# A nanobody against a CENP-V/GFA domain, mutation by mutation

Our starting design is a nanobody that sits against a CENP-V/GFA domain-containing protein from leotiomyceta, using both its framework and its CDRs. Every structure and outcome here is a computed prediction, with no experiment behind it.

Target: MEEPVIYYGSCLCGGITYTLTGEPEQVVACYCSHCQKNAGSKYQIFAKYPSSSIDIEDPSDSMRYYTITKGTESGLPKEKHFCGNCGCTLWTVPWKHGGDIKLVRTSLIENGLAHFKPKAEIHKGQWTSDAL

Starting nanobody: EVQLVESGGGLVQPGGSLRLSCTASGMIFIDPVLGWYRQAPGNQRELAATIFPDGTQAYADSVKGRFTISRDKNTVYLQMNSLKPEDTAVYYCHLRDLSSQRRGPYYWGQGTQVTVSS

Computed backbone of the complex, before any changes:
Amino acid sequence: MEEPVIYYGSCLCGGITYTLTGEPEQVVACYCSHCQKNAGSKYQIFAKYPSSSIDIEDPSDSMRYYTITKGTESGLPKEKHFCGNCGCTLWTVPWKHGGDIKLVRTSLIENGLAHFKPKAEIHKGQWTSDAL
Amino acid sequence: EVQLVESGGGLVQPGGSLRLSCTASGMIFIDPVLGWYRQAPGNQRELAATIFPDGTQAYADSVKGRFTISRDKNTVYLQMNSLKPEDTAVYYCHLRDLSSQRRGPYYWGQGTQVTVSS
């Protein structure tokens, strides 16, 4: 029997590490203003995972969160989870599912940008040109 | 130990009403966000309504106009009017304290069954 694939990720300083078991439910490129700010780029690529598929190691208790309550498309809050030592954003957790789903940033996963190719783009209309 | 204790669930006819309540205890909460999630068989758990420390409320589109969330300190209420069969679910009380940016657990009640059937 084949074992499920395991992906490995970490924050910038390495203080928070995690594993992802199996393939994501979806890989998305998101152009909304929150994703642009979080990524420092035109868009953010995230992999949608059940929280139960993610195993987190944070021995120094460095993880922090910020709750985004305004300007969400759904009108519902979502959380940004990040490393309090290095500032690196790990994922977004929409409140819609009470923490059962994480939208994992693929750039933090080993080989993640090469492996996790988005098959969907959302909010692309919020990016209107390459100006600036 | 944090405890959330729900009450008020039950069986009701379509068009009927129920009032859920939930009391959070076991620690001092500084900026508690309280809410109600629901889970029908075979579905993911979904937010129904939430109320912030400043009184701001948010509702799922499926319940807007029919459900009203309110709170009195660490007790949260959900008034459910004009109930429909699709509102049948286990309803869970939920608390998150916004006073810290440190990672903290989501606090959940055990759930109370709401059944809407003719």
């Amino acid at each position: 029997m084949e074992e499920p694939v395991i992906y490995y990720g970490s924050c910038l300083c390495g203080g928070i590490t995690y594993t992802l078991t199996g393939e994501p439910e979806q890989v998305v490129a998101c152009y909304c203003s929150h994703c642009q700010k979080n990524a420092g780029s035109k868009y953010q690529i995230f992999a949608k995972y059940p929280s139960s598929s993610i195993d987190i190691e944070d021995p120094s208790d460095s993880m922090r969160y910020y709750t985004i309550t305004k300007g969400t498309e759904s009108g519902l809050p979502k959380e940004k989870h990040f490393c309090g030592n290095c500032g690196c954003t790990l994922w977004t957790v929409p409140w819609k599912h009470g923490g059962d789903i994480k939208l994992v940033r693929t750039s933090l996963i080993e080989n993640g940008l090469a492996h996790f190719k988005p098959k969907a783009e959302i909010h692309k209309g919020q990016w209107t040109s390459d100006a600036l | 130990e944090v405890q959330l204790v729900e009450s008020g669930g039950g069986l009701v006819q379509p068009g009927g009403s129920l009032r859920l309540s939930c009391t959070a205890s076991g620690m001092i909460f500084i900026d508690p966000v309280l809410g109600w999630y629901r889970q029908a068989p075979g579905n993911q758990r979904e937010l129904a309504a939430t109320i912030f420390p400043d009184g701001t409320q948010a509702y799922a589109d499926s319940v807007k106009g029919r459900f009203t969330i309110s709170r009195d300190k660490n007790t949260v209420y959900l008034q459910m009017n004009s109930l429909k069969p699709e509102d049948t679910a286990v309803y869970y009380c939920h608390l998150r304290d916004l006073s810290s940016q440190r990672r903290g657990p989501y606090y959940w009640g055990q759930g109370t069954q709401v059944t809407v059937s003719s």

We number each chain sequentially, without an antibody scheme. The nanobody's framework residues Y37, Q44, R45 and L47 meet the target's W95–D100 loop. From CDR1, V33 rests on target W95, and from CDR2, F52 covers target T69 and P77. CDR3 lies along the target strand carrying R64 and Y65, and also reaches target D61 and E79.

All mutations are in the nanobody. Each candidate is built on and compared with the best design so far, which we call the template.

## 1. Y106→M

Y106→M, in CDR3, is predicted to be tolerated, scoring level with the template. The tyrosine hydrogen-bonds to target E79, while methionine makes no lasting contact. That bond appears dispensable here. We keep the starting design.

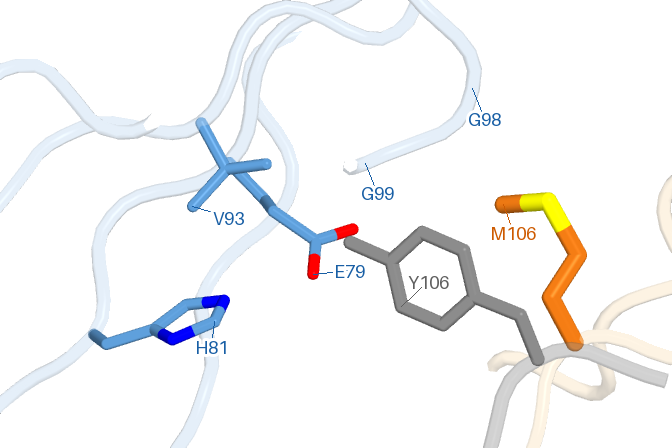
Y106→M near target E79, H81 and G99, with the old side chain gray, the new one orange and target residues blue. Dashes in these pictures mark polar contacts in a single prediction; the text follows the consensus of the predictions, so the two can differ.

## 2. R96→K

With R96→K in CDR3, the candidate is expected to be a weaker binder. Arginine forms a salt bridge with target E79 and lies against target W95. Lysine keeps the charge but lacks the flat guanidinium group, which may matter, though its placement is too uncertain to tell. Arginine stays.

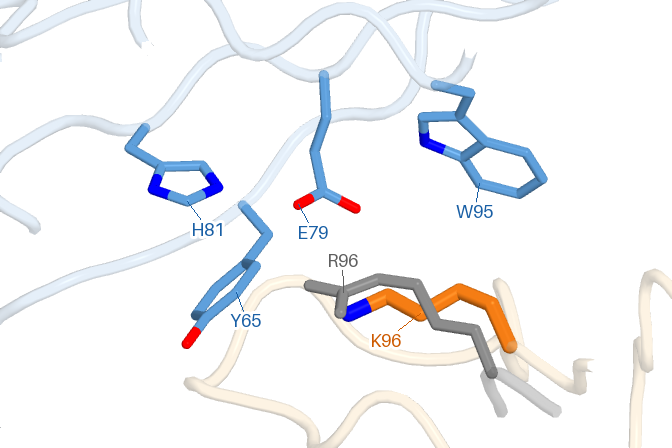
R96→K near target Y65, E79 and W95.

## 3. L98→Y and G104→P

Together, the CDR3 mutations L98→Y and G104→P score above the template. Leucine only grazes target T67, whereas tyrosine packs against both T67 and W95. Proline settles on target Y65, which glycine hardly reaches. Both rings add contact surface, and proline may stiffen the loop, but we cannot divide the credit. This becomes the template.

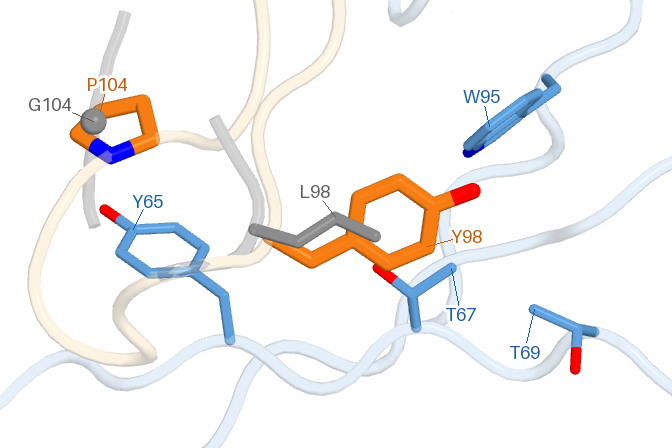
L98→Y and G104→P near target Y65, T67 and W95.

## 4. V33→M and R102→W

Pairing V33→M in CDR1 with R102→W in CDR3 is predicted to be damaging. Methionine rests on target W95 just as valine does. Tryptophan removes arginine's like-charge encounter with target R64, but also its packing there, and finds no stable partner. Either mutation could be responsible, and we keep neither.

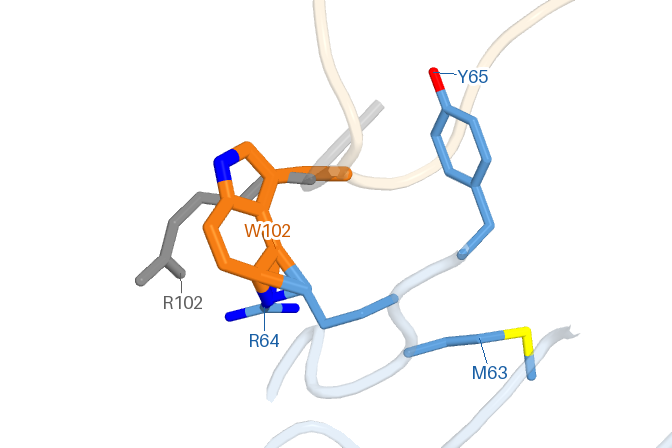
R102→W near target M63, R64 and Y65.

## 5. A58→F

A58→F, in CDR2, gives a candidate that is superior by the score. Alanine just brushes target L76, while phenylalanine reaches target T69 and P77. The nanobody's L47 and T50 also close on target W95. The ring probably fills space that a methyl group leaves open, and we carry it forward.

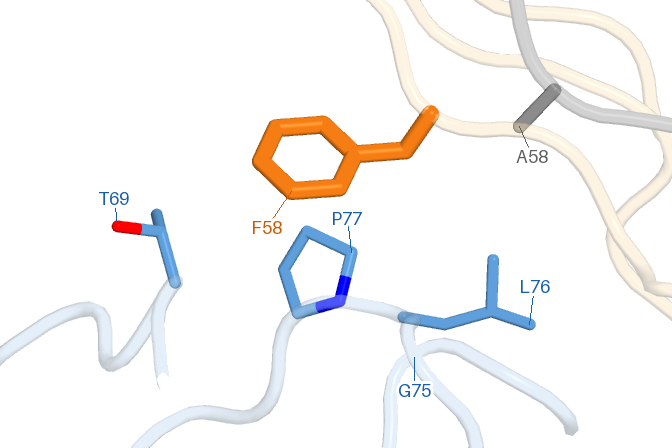
A58→F near target T69, L76 and P77.

## 6. R96→H

The R96→H candidate scores about the same as the template. Histidine gives up the salt bridge to target E79 but stays against target W95. Since lysine fared worse, a flat group beside that indole may count for more than positive charge. The template stands.

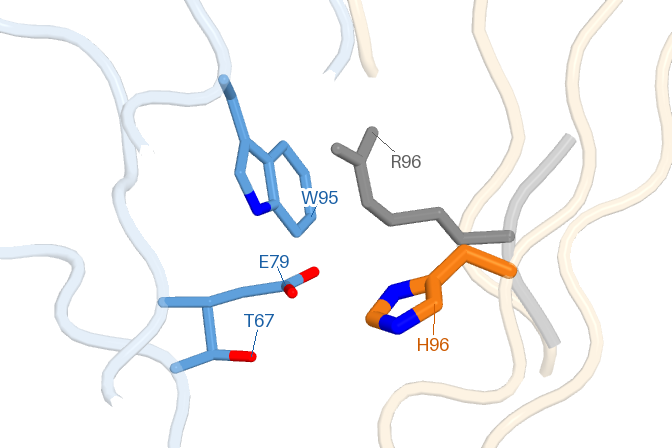
R96→H near target T67, E79 and W95.

## 7. Y98→T and R102→Y

Y98→T with R102→Y is predicted to be tolerated. At 98, tyrosine's packing on target T67 gives way to threonine's on target W95. At 102, tyrosine still leans on target R64, shedding both arginine's repulsion there and its salt bridge to target D61. Gains and losses may cancel, and neither mutation is adopted.

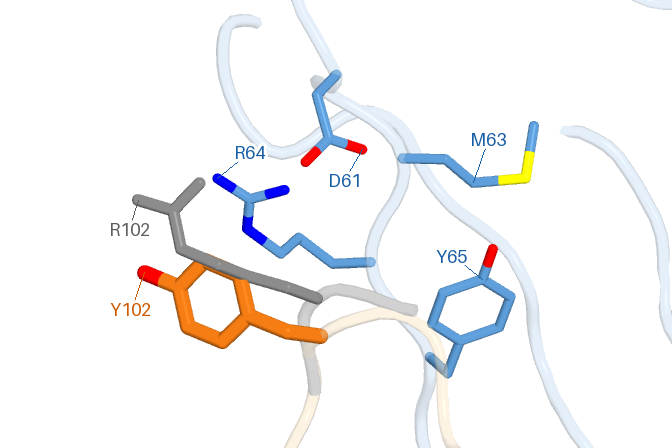
R102→Y near target D61, R64 and Y65.

## 8. Y59→R and Y98→R

Combining Y59→R in CDR2 with Y98→R leaves the score essentially unchanged. Either residue at 59 only skims target L76, and arginine at 98 loosens the contact with target T67. In this template, the aromatic ring at 98 seems replaceable. We leave both mutations behind.

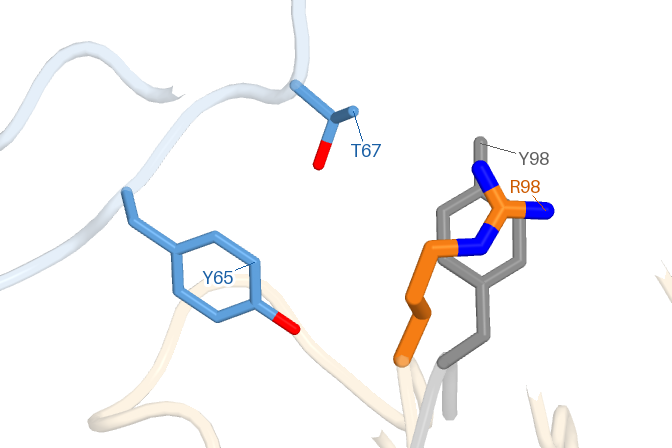
Y98→R near target Y65 and T67.

## 9. F52→H and R102→W

F52→H in CDR2, together with R102→W, is inferior by the score. Phenylalanine spans target T69, P77 and W95, but the more polar histidine retains only W95. Tryptophan lies against target D61, replacing arginine's salt bridge, and leaves target R64. Tryptophan at 102 has now appeared in two losing pairs, which casts suspicion without isolating it. The template is unchanged.

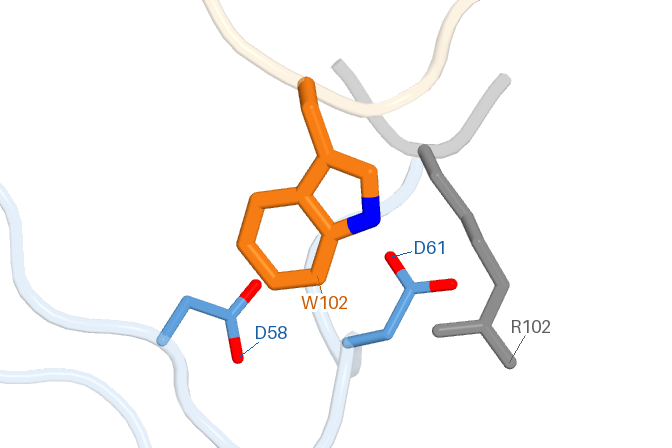
R102→W near target D58 and D61, with the old binder laid onto the new pose.

## 10. F58→W and R96→W

With F58→W and R96→W, we expect a binder of similar strength. The pose shifts, and residue 58 trades target T69 and P77 for packing on L76 and a hydrogen bond to the S74 backbone. Tryptophan at 96 loses the salt bridge but packs against target E79, W95 and G98, again suggesting that a flat, uncharged group can serve. We stay with the template.

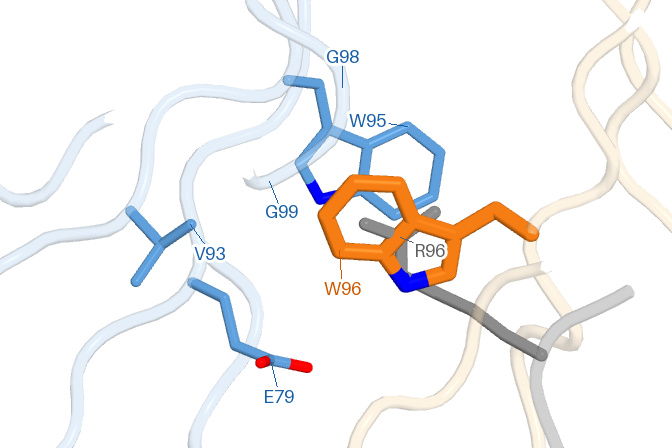
R96→W near target E79, W95 and G98.

## 11. F52→L and R102→S

F52→L with R102→S is predicted to be advantageous. Leucine keeps target W95 while releasing T69 and P77. Serine only brushes target D61, losing both arginine's salt bridge and its like-charge contact with target R64.

Elsewhere, the nanobody's Y37 and Q44 gain packing on target H97, and its H94 hydrogen-bonds to the target's G98 backbone. Smaller side chains may let the nanobody settle against this loop, although neither mutation is tested alone. Both enter the template.

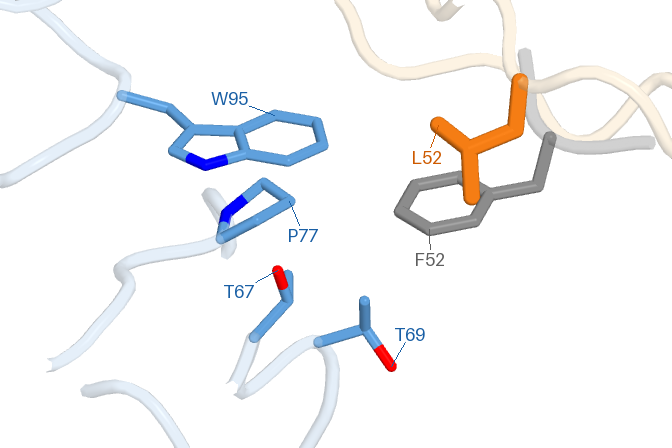
F52→L near target T69, P77 and W95.

## 12. V33→Y and Y98→T

The candidate carrying V33→Y and Y98→T scores far below the template. Residue 33 still contacts target W95. In this template, however, Y98 packs on target Y65 and E79 and hydrogen-bonds to E79, and threonine loses all of that. The nanobody's new contacts with target H97 and G98 disappear too.

Threonine was tolerated in candidate 7, so Y98 may have grown in importance, or the bulk at 33 may be disruptive. We discard the pair.

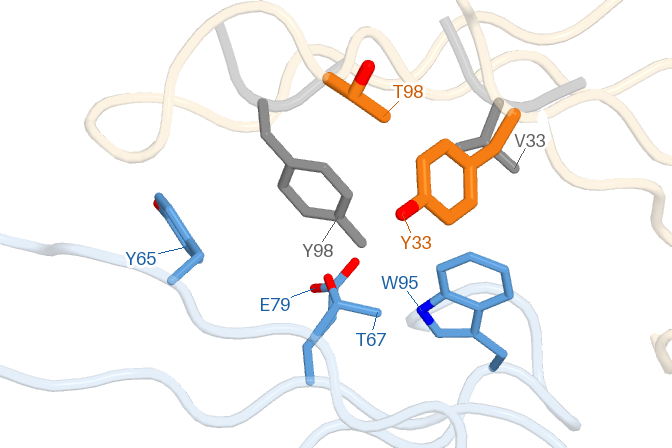
V33→Y and Y98→T near target Y65, E79 and W95.

## 13. F58→W and Y106→R

F58→W plus Y106→R is expected to give a weaker binder. Tryptophan extends the contact at 58 from target P77 to G75 and L76. Arginine at 106 packs on target G98 and bonds to its backbone, giving up tyrosine's hydrogen bonds to target E79 and H81 and its packing on E79 and G99. Those losses may outweigh the gains, though the effects are entangled. Neither mutation stays.

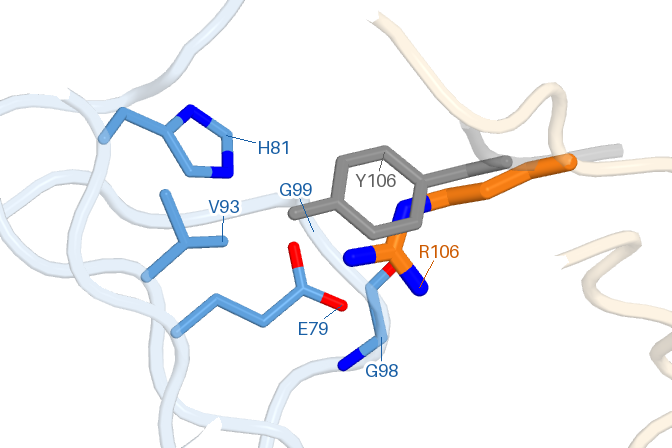
Y106→R near target E79, H81, G98 and G99.

## 14. Q101→R

Q101→R, in CDR3, scores above the template. Glutamine sits at the fringe of target D61, M63 and R64, whereas arginine packs against R64 despite their shared charge. The nanobody's Y98 also gains packing and a hydrogen bond with target W95. Arginines can stack, and the added contacts plausibly outweigh the repulsion. This is our new template.

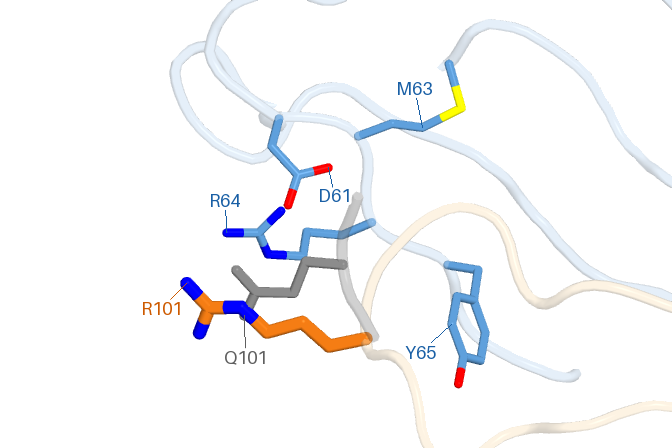
Q101→R near target D61, M63 and R64.

## 15. Y106→G

Y106→G is predicted to be damaging. Here the tyrosine lies on target G99 and hydrogen-bonds to its backbone and to target D100. Glycine offers none of this, and the nanobody's H94 also loses target G98. Methionine was tolerated in the starting design, so side-chain bulk may be what matters, or the tyrosine's role may have changed. We retain Y106.

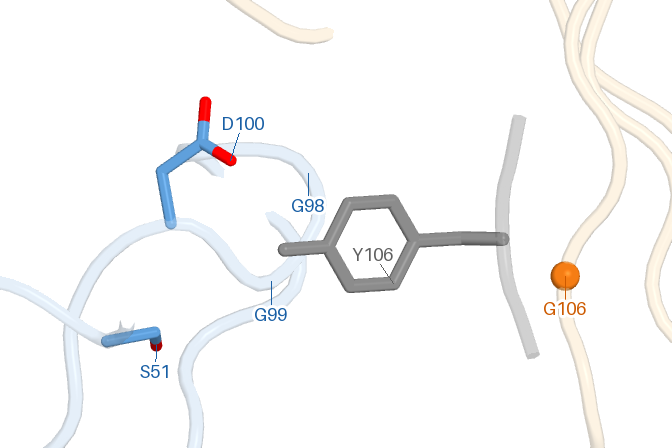
Y106→G near target G98, G99 and D100.

## 16. R103→K and Y106→T

The CDR3 pair R103→K and Y106→T is inferior by the score. Arginine at 103 packs against target I56 and M63, while lysine merely grazes target D61. Threonine at 106, like glycine, loses target G99 and D100. Either loss could explain the result, and the template remains.

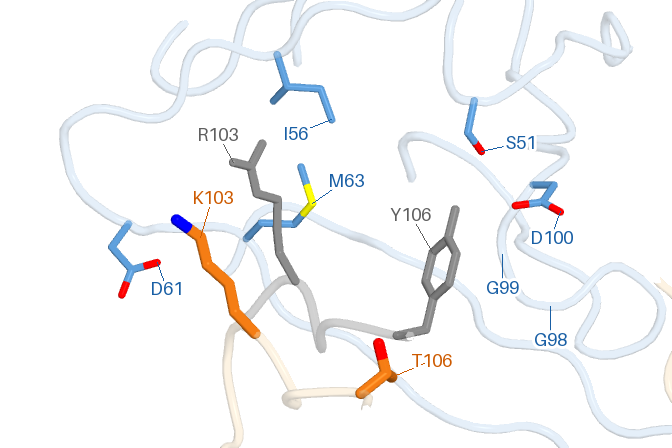
R103→K and Y106→T near target I56, M63, G99 and D100.

## What this target wants

The best design is candidate 14, carrying F52→L, A58→F, L98→Y, Q101→R, R102→S and G104→P. It scores far above the starting design, with moderate confidence in its modelled interface.

Final nanobody: EVQLVESGGGLVQPGGSLRLSCTASGMIFIDPVLGWYRQAPGNQRELAATILPDGTQFYADSVKGRFTISRDKNTVYLQMNSLKPEDTAVYYCHLRDYSSRSRPPYYWGQGTQVTVSS

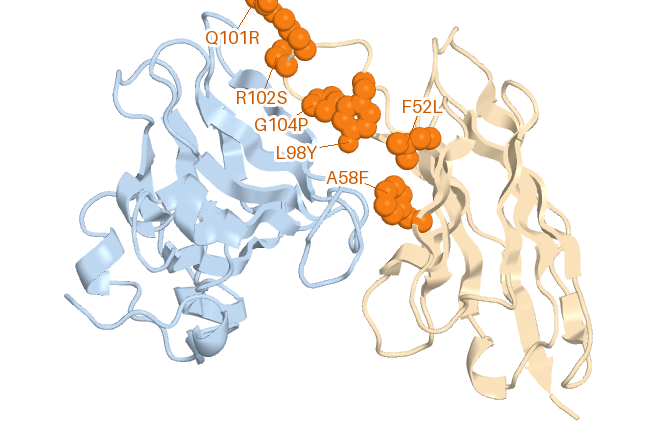
The whole final complex, with the target pale blue, the nanobody pale orange and side chains that differ from the start as orange spheres.

The predictions favor surrounding target W95, here with the nanobody's V33, T50, L52 and Y98. The rest of that target loop, K96 through D100, is held by the nanobody's Y37, Q44, R45, L47, H94, Y106 and W108, with backbone hydrogen bonds and a salt bridge from R45 to target D100.

Single mutations support phenylalanine at nanobody position 58, against target P77, and arginine at 101, against target R64. They also favor a flat side chain at 96 and a large one at 106, where tyrosine supplies both packing and hydrogen bonds. Paired mutations support leucine at 52, a small polar serine at 102 beside target D61, and tyrosine at 98 with proline at 104, both on target Y65.

The predictions argue against lysine at 96 and glycine at 106. With less certainty, because they come from losing pairs, they also discourage larger residues at 33, histidine at 52, tryptophan at 102, lysine at 103, arginine or threonine at 106, and shrinking Y98 once it engages target Y65 and E79.